The target is the Asp23/Gls24 family envelope stress response protein from Amycolatopsis.

Target sequence: MTSTEAAERLLRALAEVPGLRPAVPLLGGETAAVEIDPDRVRVRLVAMALPLPPLLDQATGLLRGALAGTAWEHLPLTLLVTDIDGTAFE

Starting minibinder sequence: PPPRRRYTAAEVAEIMRDAPGLRRVAPVPDDDEWVLVPMPERDRWVARRRDPDTGDEIIIILPAAQ

All structures and outcomes below were predicted by computation, and none was measured in an experiment.

## Round 1: A9→P and D53→A

Binder residues A9, in helix 1, and D53, in a loop, made no consistent contact with the target. Together, the substitutions were predicted to strengthen binding, and this variant became the working design. Neither new residue engaged the target, although binder E11 now met target F89 and binder L62 left target I84. Proline may have stabilized the start of the helix, but the contacts do not explain the gain.

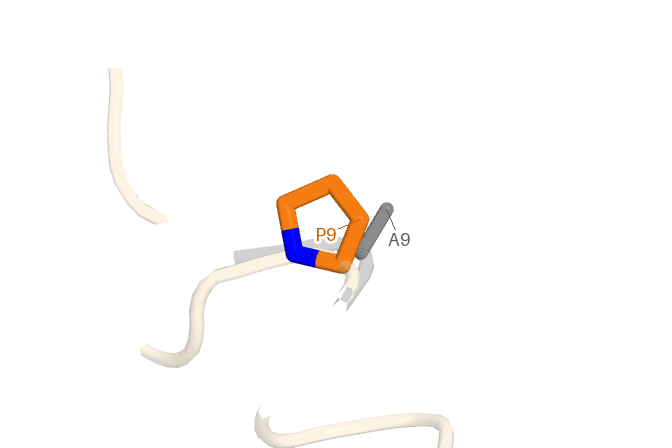
A9→P, with the old side chain gray and the new one orange; target residues, otherwise blue, are too distant to be drawn. Here and below, any dashes link polar atoms that lie close in one sampled model; some don't hold up in repeat predictions, and the text doesn't count them.

## Round 2: Y7→F and D18→G

In the binder's loops, Y7 lay against target I84 and F89, and D18 against target P51 and P54. Predicted affinity was essentially unchanged, and the pair was not kept. F7 preserved both contacts, suggesting that the ring mattered more than its hydroxyl. G18 only grazed target P53, with which binder M16 lost contact.

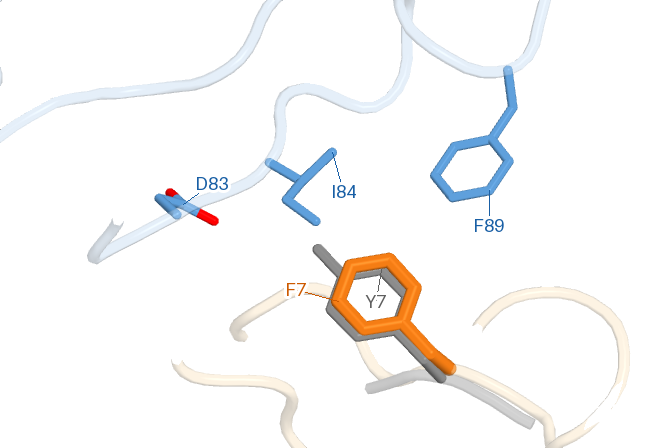
Y7→F beside target D83, I84 and F89.

## Round 3: M16→F and I61→M

M16, in binder helix 1, touched target P53. I61, in strand 3, rested on target L80 and shared a backbone hydrogen bond with target V81. The predicted effect was negative, so the working design stood. Both new residues kept these interactions, while binder D18 left target P51 and P54 and binder E14 reached target L50. A rigid ring may have displaced the neighboring loop, or methionine may have supported the strand less well than β-branched isoleucine.

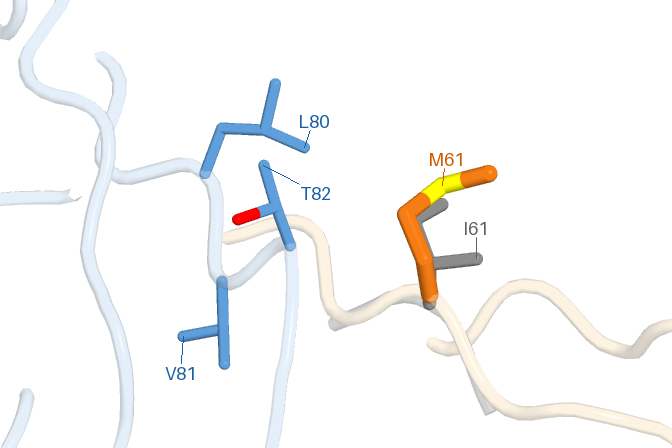
I61→M beside target L80, V81 and T82.

## Round 4: R5→M and A19→K

Binder loop residue R5 brushed target D83 and F89, and A19, in another loop, sat against target P53. Predicted affinity was lower, and both substitutions were discarded. M5 had no stable partner, whereas K19 stayed on P53. The cost may have come from removing a positive charge near D83 or from placing a long, charged side chain against proline.

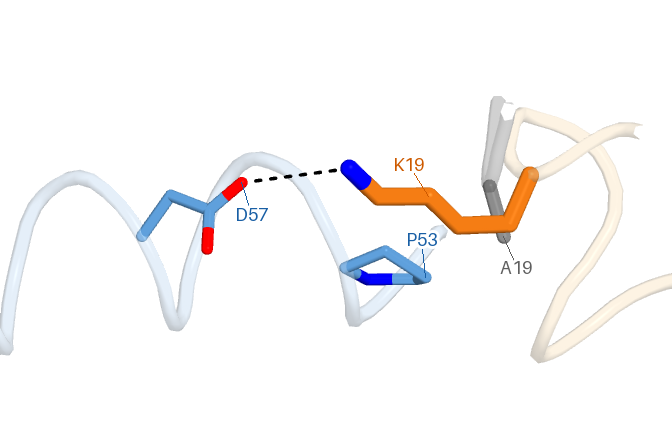
A19→K near target P53 and D57.

## Round 5: E11→D and R17→V

The binder's helical E11 contacted target F89, and its loop residue R17 contacted target P51. The predicted effect was neutral, and neither change was retained. The shorter D11 scarcely reached F89, V17 remained on P51, and binder E14 met target L50. The proline contact apparently did not need arginine's charge.

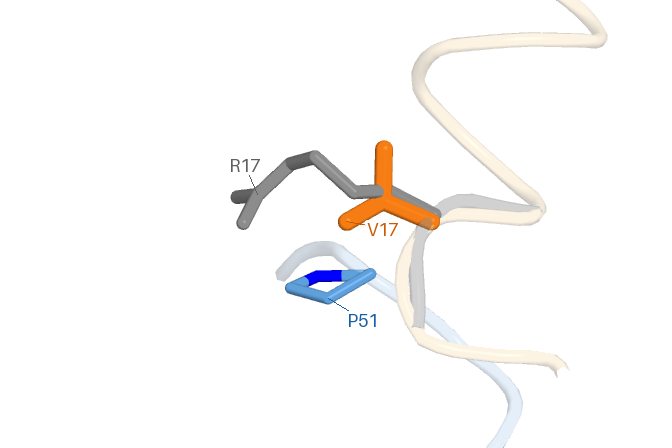
R17→V beside target P51.

## Round 6: Y7→F and R24→E

Binder Y7 leaned on target I84 and F89, while loop residue R24 had no regular target partner. Predicted binding stayed about level, leaving the working design in place. F7 again held both nonpolar contacts, consistent with a dispensable hydroxyl. E24 did not engage the target, and binder E14 gained contact with target L50.

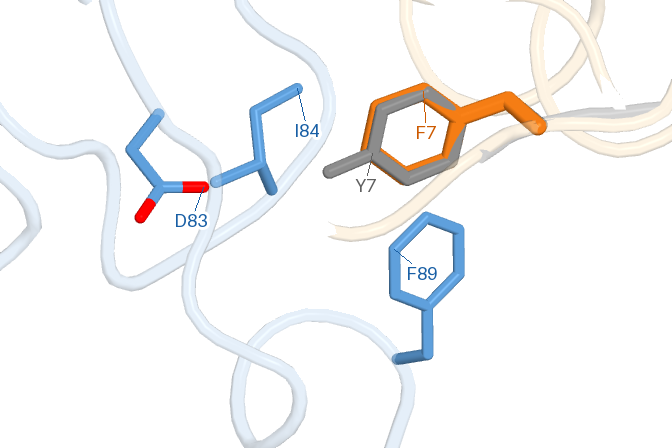
Y7→F with target D83, I84 and F89.

## Round 7: R5→L and A19→V

Binder R5 lightly touched target D83 and F89, and A19 adjoined target P53. The pair made little difference to predicted affinity and was dropped. L5 made no lasting contact and V19 kept P53, while binder P1 reached target G86 and binder D18 left target P54. Since R5 could be replaced here, lysine at position 19 is the likelier, though unproven, cause of the decline in round 4.

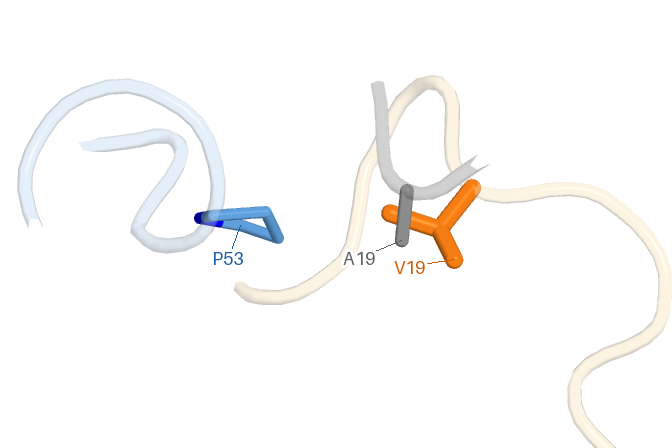
A19→V beside target P53.

## Round 8: P27→E and I60→V

Binder loop residue P27 lacked a stable target contact, whereas I60, in strand 3, nestled among target L52, L56 and V81. Predicted affinity was higher, and both substitutions entered the working design. V60 kept L52 and V81 but no longer reached L56, and E27 found no partner. Valine preserves the nonpolar β-branching that suits a strand, but the contacts do not reveal which change helped, or why.

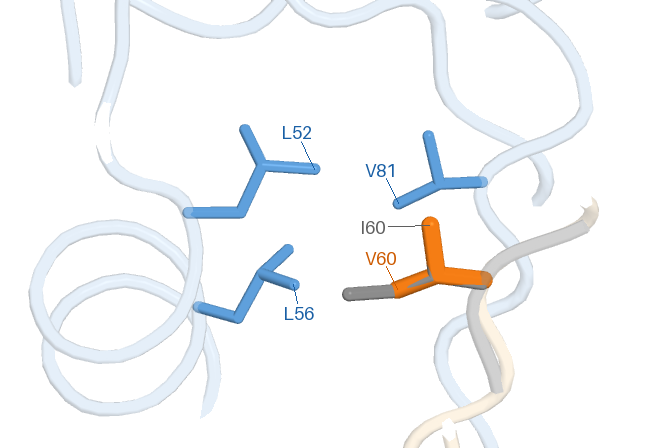
I60→V among target L52, L56 and V81.

## Round 9: E11→D and A19→S

Binder E11 touched target F89, and A19 touched target P53. No appreciable change in binding was predicted, and the variant was set aside. D11 lost F89, suggesting that this contact was peripheral. S19 stayed against P53, probably because serine is nearly as compact as alanine.

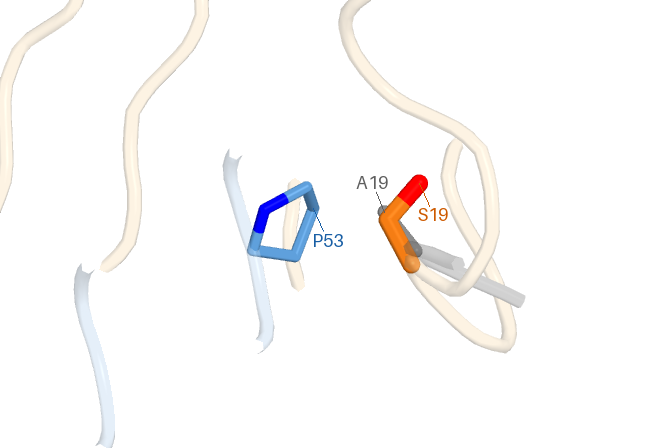
A19→S beside target P53.

## Round 10: D18→G and D31→E

Of these two binder loop residues, D18 contacted target P54 and D31 had no persistent partner. The predicted effect was negligible, so neither substitution was adopted. G18 skimmed target P53 and E31 remained unengaged. The D18 side chain therefore seemed to contribute little.

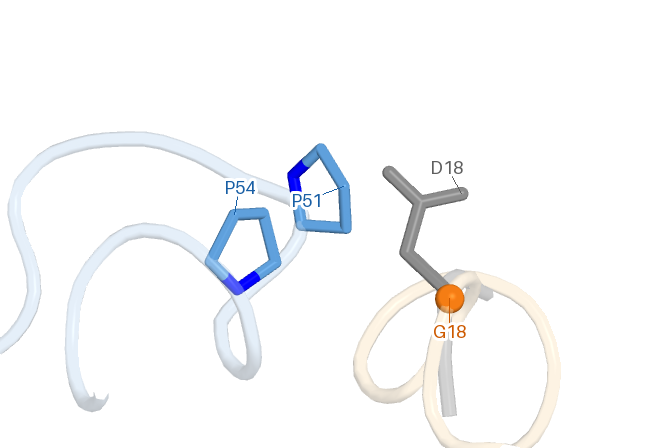
D18→G near target P51 and P54.

## Round 11: R4→K and I15→L

Binder loop residue R4 donated a hydrogen bond to the backbone of target T82. I15, in helix 1, sat among target L50, L52, I84 and F89, with a backbone hydrogen bond to L52. The substitutions were predicted to weaken binding and were not kept. K4 preserved its bond and added contact with target D83. L15 kept the backbone bond and its other neighbors but lost packing with L52; binder M16 now met L52, and binder L62 met I84. Leucine's different branching may have fitted this hydrophobic cluster less well.

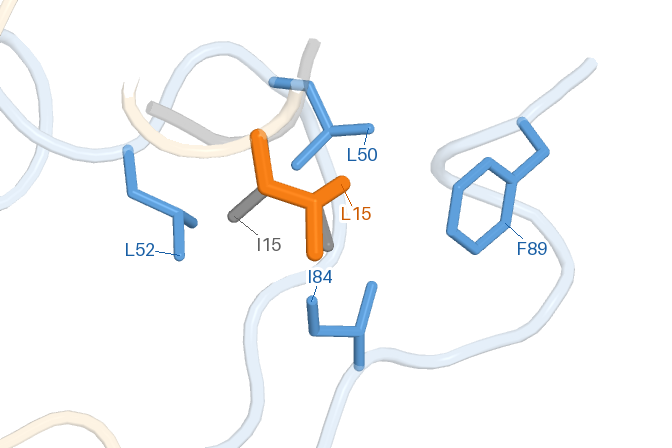
I15→L among target L50, L52, I84 and F89.

## Round 12: G55→V and I58→L

In binder strand 3, G55 just reached target P76, and I58 lay on target L56 and L79. Predicted affinity fell, and the working design was retained. V55 settled against P76 and L58 kept both partners. Binder W34, D56 and I59 also gained packing with target L56, L77 and T78, respectively. The contacts do not account for the decline; the strand may have depended on glycine's backbone freedom or isoleucine's β-branching.

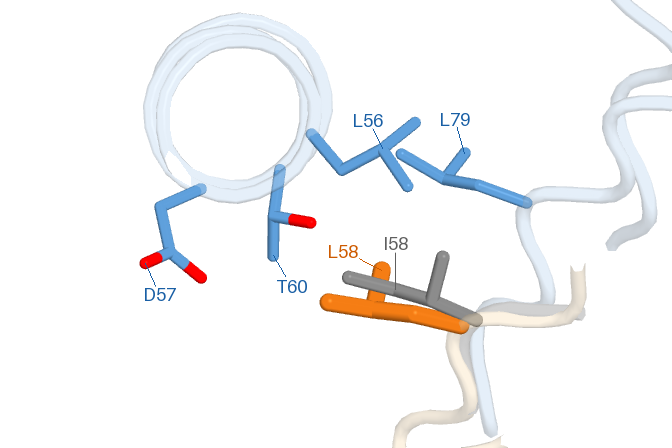
I58→L near target L56, D57, T60 and L79.

## Round 13: D18→G and R24→L

Binder D18 bordered target P54, and R24 made no sustained target contact. With predicted affinity about the same, the pair was not carried forward. G18 made only glancing contact with target P53, and L24 did not engage, again suggesting that both loop positions were permissive.

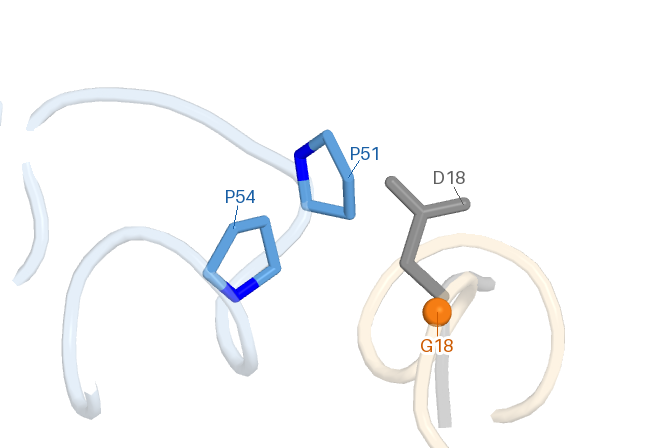
D18→G with target P51 and P54.

## Round 14: M16→L and V60→I

Binder M16 rested on target P53, and V60 on target L52 and V81. The predicted effect was neutral, and the working design stood. L16 hardly reached P53, while the restored I60 regained target L56. Either β-branched residue appeared to fit position 60, which cautions against crediting valine alone for round 8, although the two changes here could have offset each other.

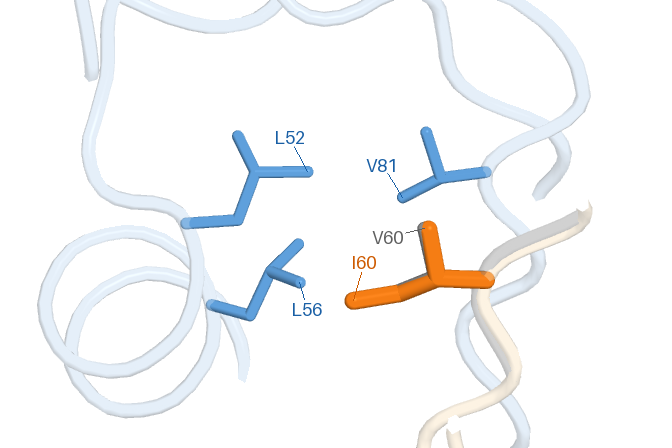
V60→I among target L52, L56 and V81.

## Round 15: I15→Y and W34→M

Binder I15 occupied the cluster of target L50, L52, I84 and F89, and loop residue W34 covered target P53. Weaker binding was predicted, and the variant was discarded. Y15 lost packing with L52 but kept the backbone bond and the other contacts, and M34 touched target T78 instead of P53. Binder M16, D56 and I59 newly met target L52, T60 and T78, respectively. A poorly fitting tyrosine, the loss of an aromatic ring against proline, or both could have been responsible.

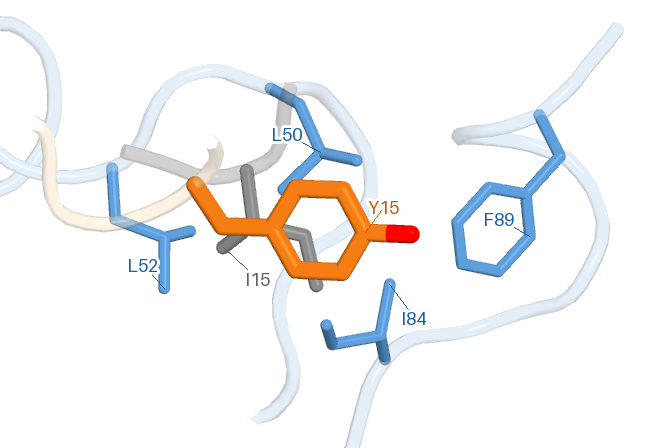
I15→Y among target L50, L52, I84 and F89.

## Round 16: D18→M and R49→N

Binder D18 touched target P54, and R49, in strand 2, formed a salt bridge with target D57. Predicted affinity was far lower, and neither substitution was kept. Neither M18 nor N49 held a target contact. Because glycine had been tolerated at position 18, the likelier cause was that short, neutral asparagine could not replace the salt bridge, although a penalty from methionine was not excluded.

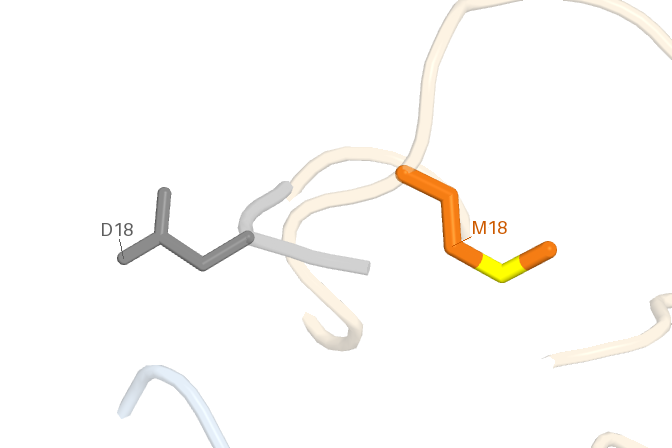
D18→M, with the old binder overlaid on the new pose and no target residue near enough to draw.

## Round 17: R4→H and Y7→W

Binder R4 was hydrogen-bonded to the backbone of target T82, and Y7 lay against target I84 and F89. Predicted binding changed little, so the working design remained. H4 lost the bond, while W7 kept both contacts. The bond thus appeared dispensable, and position 7 seemed to have room for a larger ring.

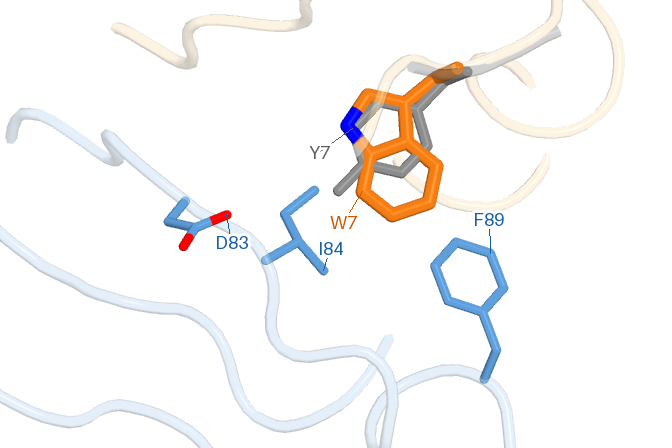
Y7→W beside target D83, I84 and F89.

## Round 18: R24→L and R48→Y

Neither binder arginine, R24 in a loop or R48 in strand 2, consistently touched the target. The predicted effect was positive, and both substitutions joined the working design. The new residues were also unengaged, but binder D56 gained packing with target L77 and binder E57 a hydrogen bond to target T78. R24→L had been part of a neutral pair in round 13, which points tentatively to Y48. Tyrosine favors β-structure and may have steadied the sheet that presents strand 3.

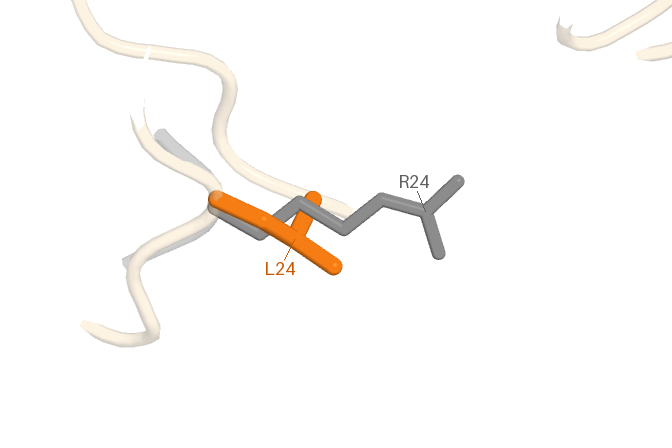
R24→L, with no target residue near enough to draw.

## Round 19: I15→K and R49→M

Binder I15 contacted target L50, L52, I84 and F89 and bonded to the L52 backbone, while R49 paired with target D57. The substitutions were predicted to weaken binding greatly and were rejected. Neither K15 nor M49 maintained a target contact, the binder shifted position, and its Y7 left target I84. Placing a charge in the hydrophobic cluster while removing the salt bridge probably undid two anchors, although their separate costs are unknown.

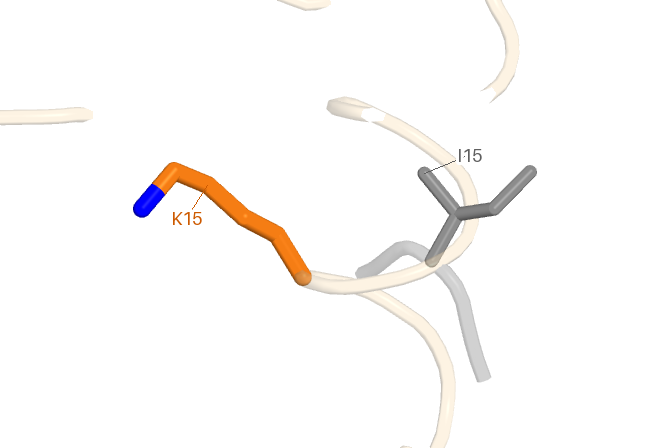
I15→K, with the old binder overlaid on the new pose and no target residue near enough to draw.

## Final design and target preferences

The best design was that of round 18, carrying A9→P, R24→L, P27→E, R48→Y, D53→A and I60→V. Its predicted affinity was far higher than that of the starting design, and its interface was modelled with confidence.

Final sequence: PPPRRRYTPAEVAEIMRDAPGLRLVAEVPDDDEWVLVPMPERDRWVAYRRDPATGDEIIVILPAAQ

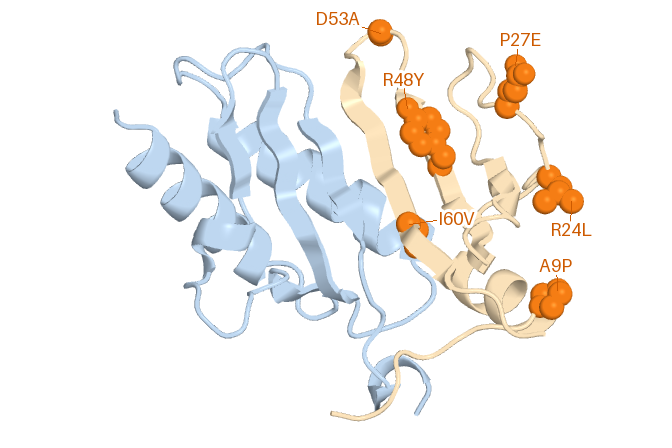
The final complex, with the target pale blue, the binder pale orange and side chains that differ from the start as orange spheres.

The predictions favored a binder whose strand 3 paired, through the backbones of E57, I59 and I61, with target L77, L79 and V81. Nonpolar, β-branched side chains at binder positions 58 to 61 covered target L52, L56 and L79 to V81, with either valine or isoleucine appearing to fit at 60. Isoleucine was the preferred residue tried at binder position 15, against target L50, L52, I84 and F89. Complementary charges flanked this core: binder R49 paired with target D57, and binder D56, which was never varied, with target R64.

Around the core, the predictions accepted each aromatic residue tried at binder position 7, against target I84 and F89, and compact residues at 19, against target P53. They disfavored variants that replaced binder I15, R49 or W34, put lysine at 19 or phenylalanine at 16, or altered G55, I58 or I61, although each of these changes was tested alongside another. Five of the six retained substitutions made no consistent target contact, so the predictions favored preserving the strand pairing, hydrophobic cluster and salt bridges while refining the scaffold behind them.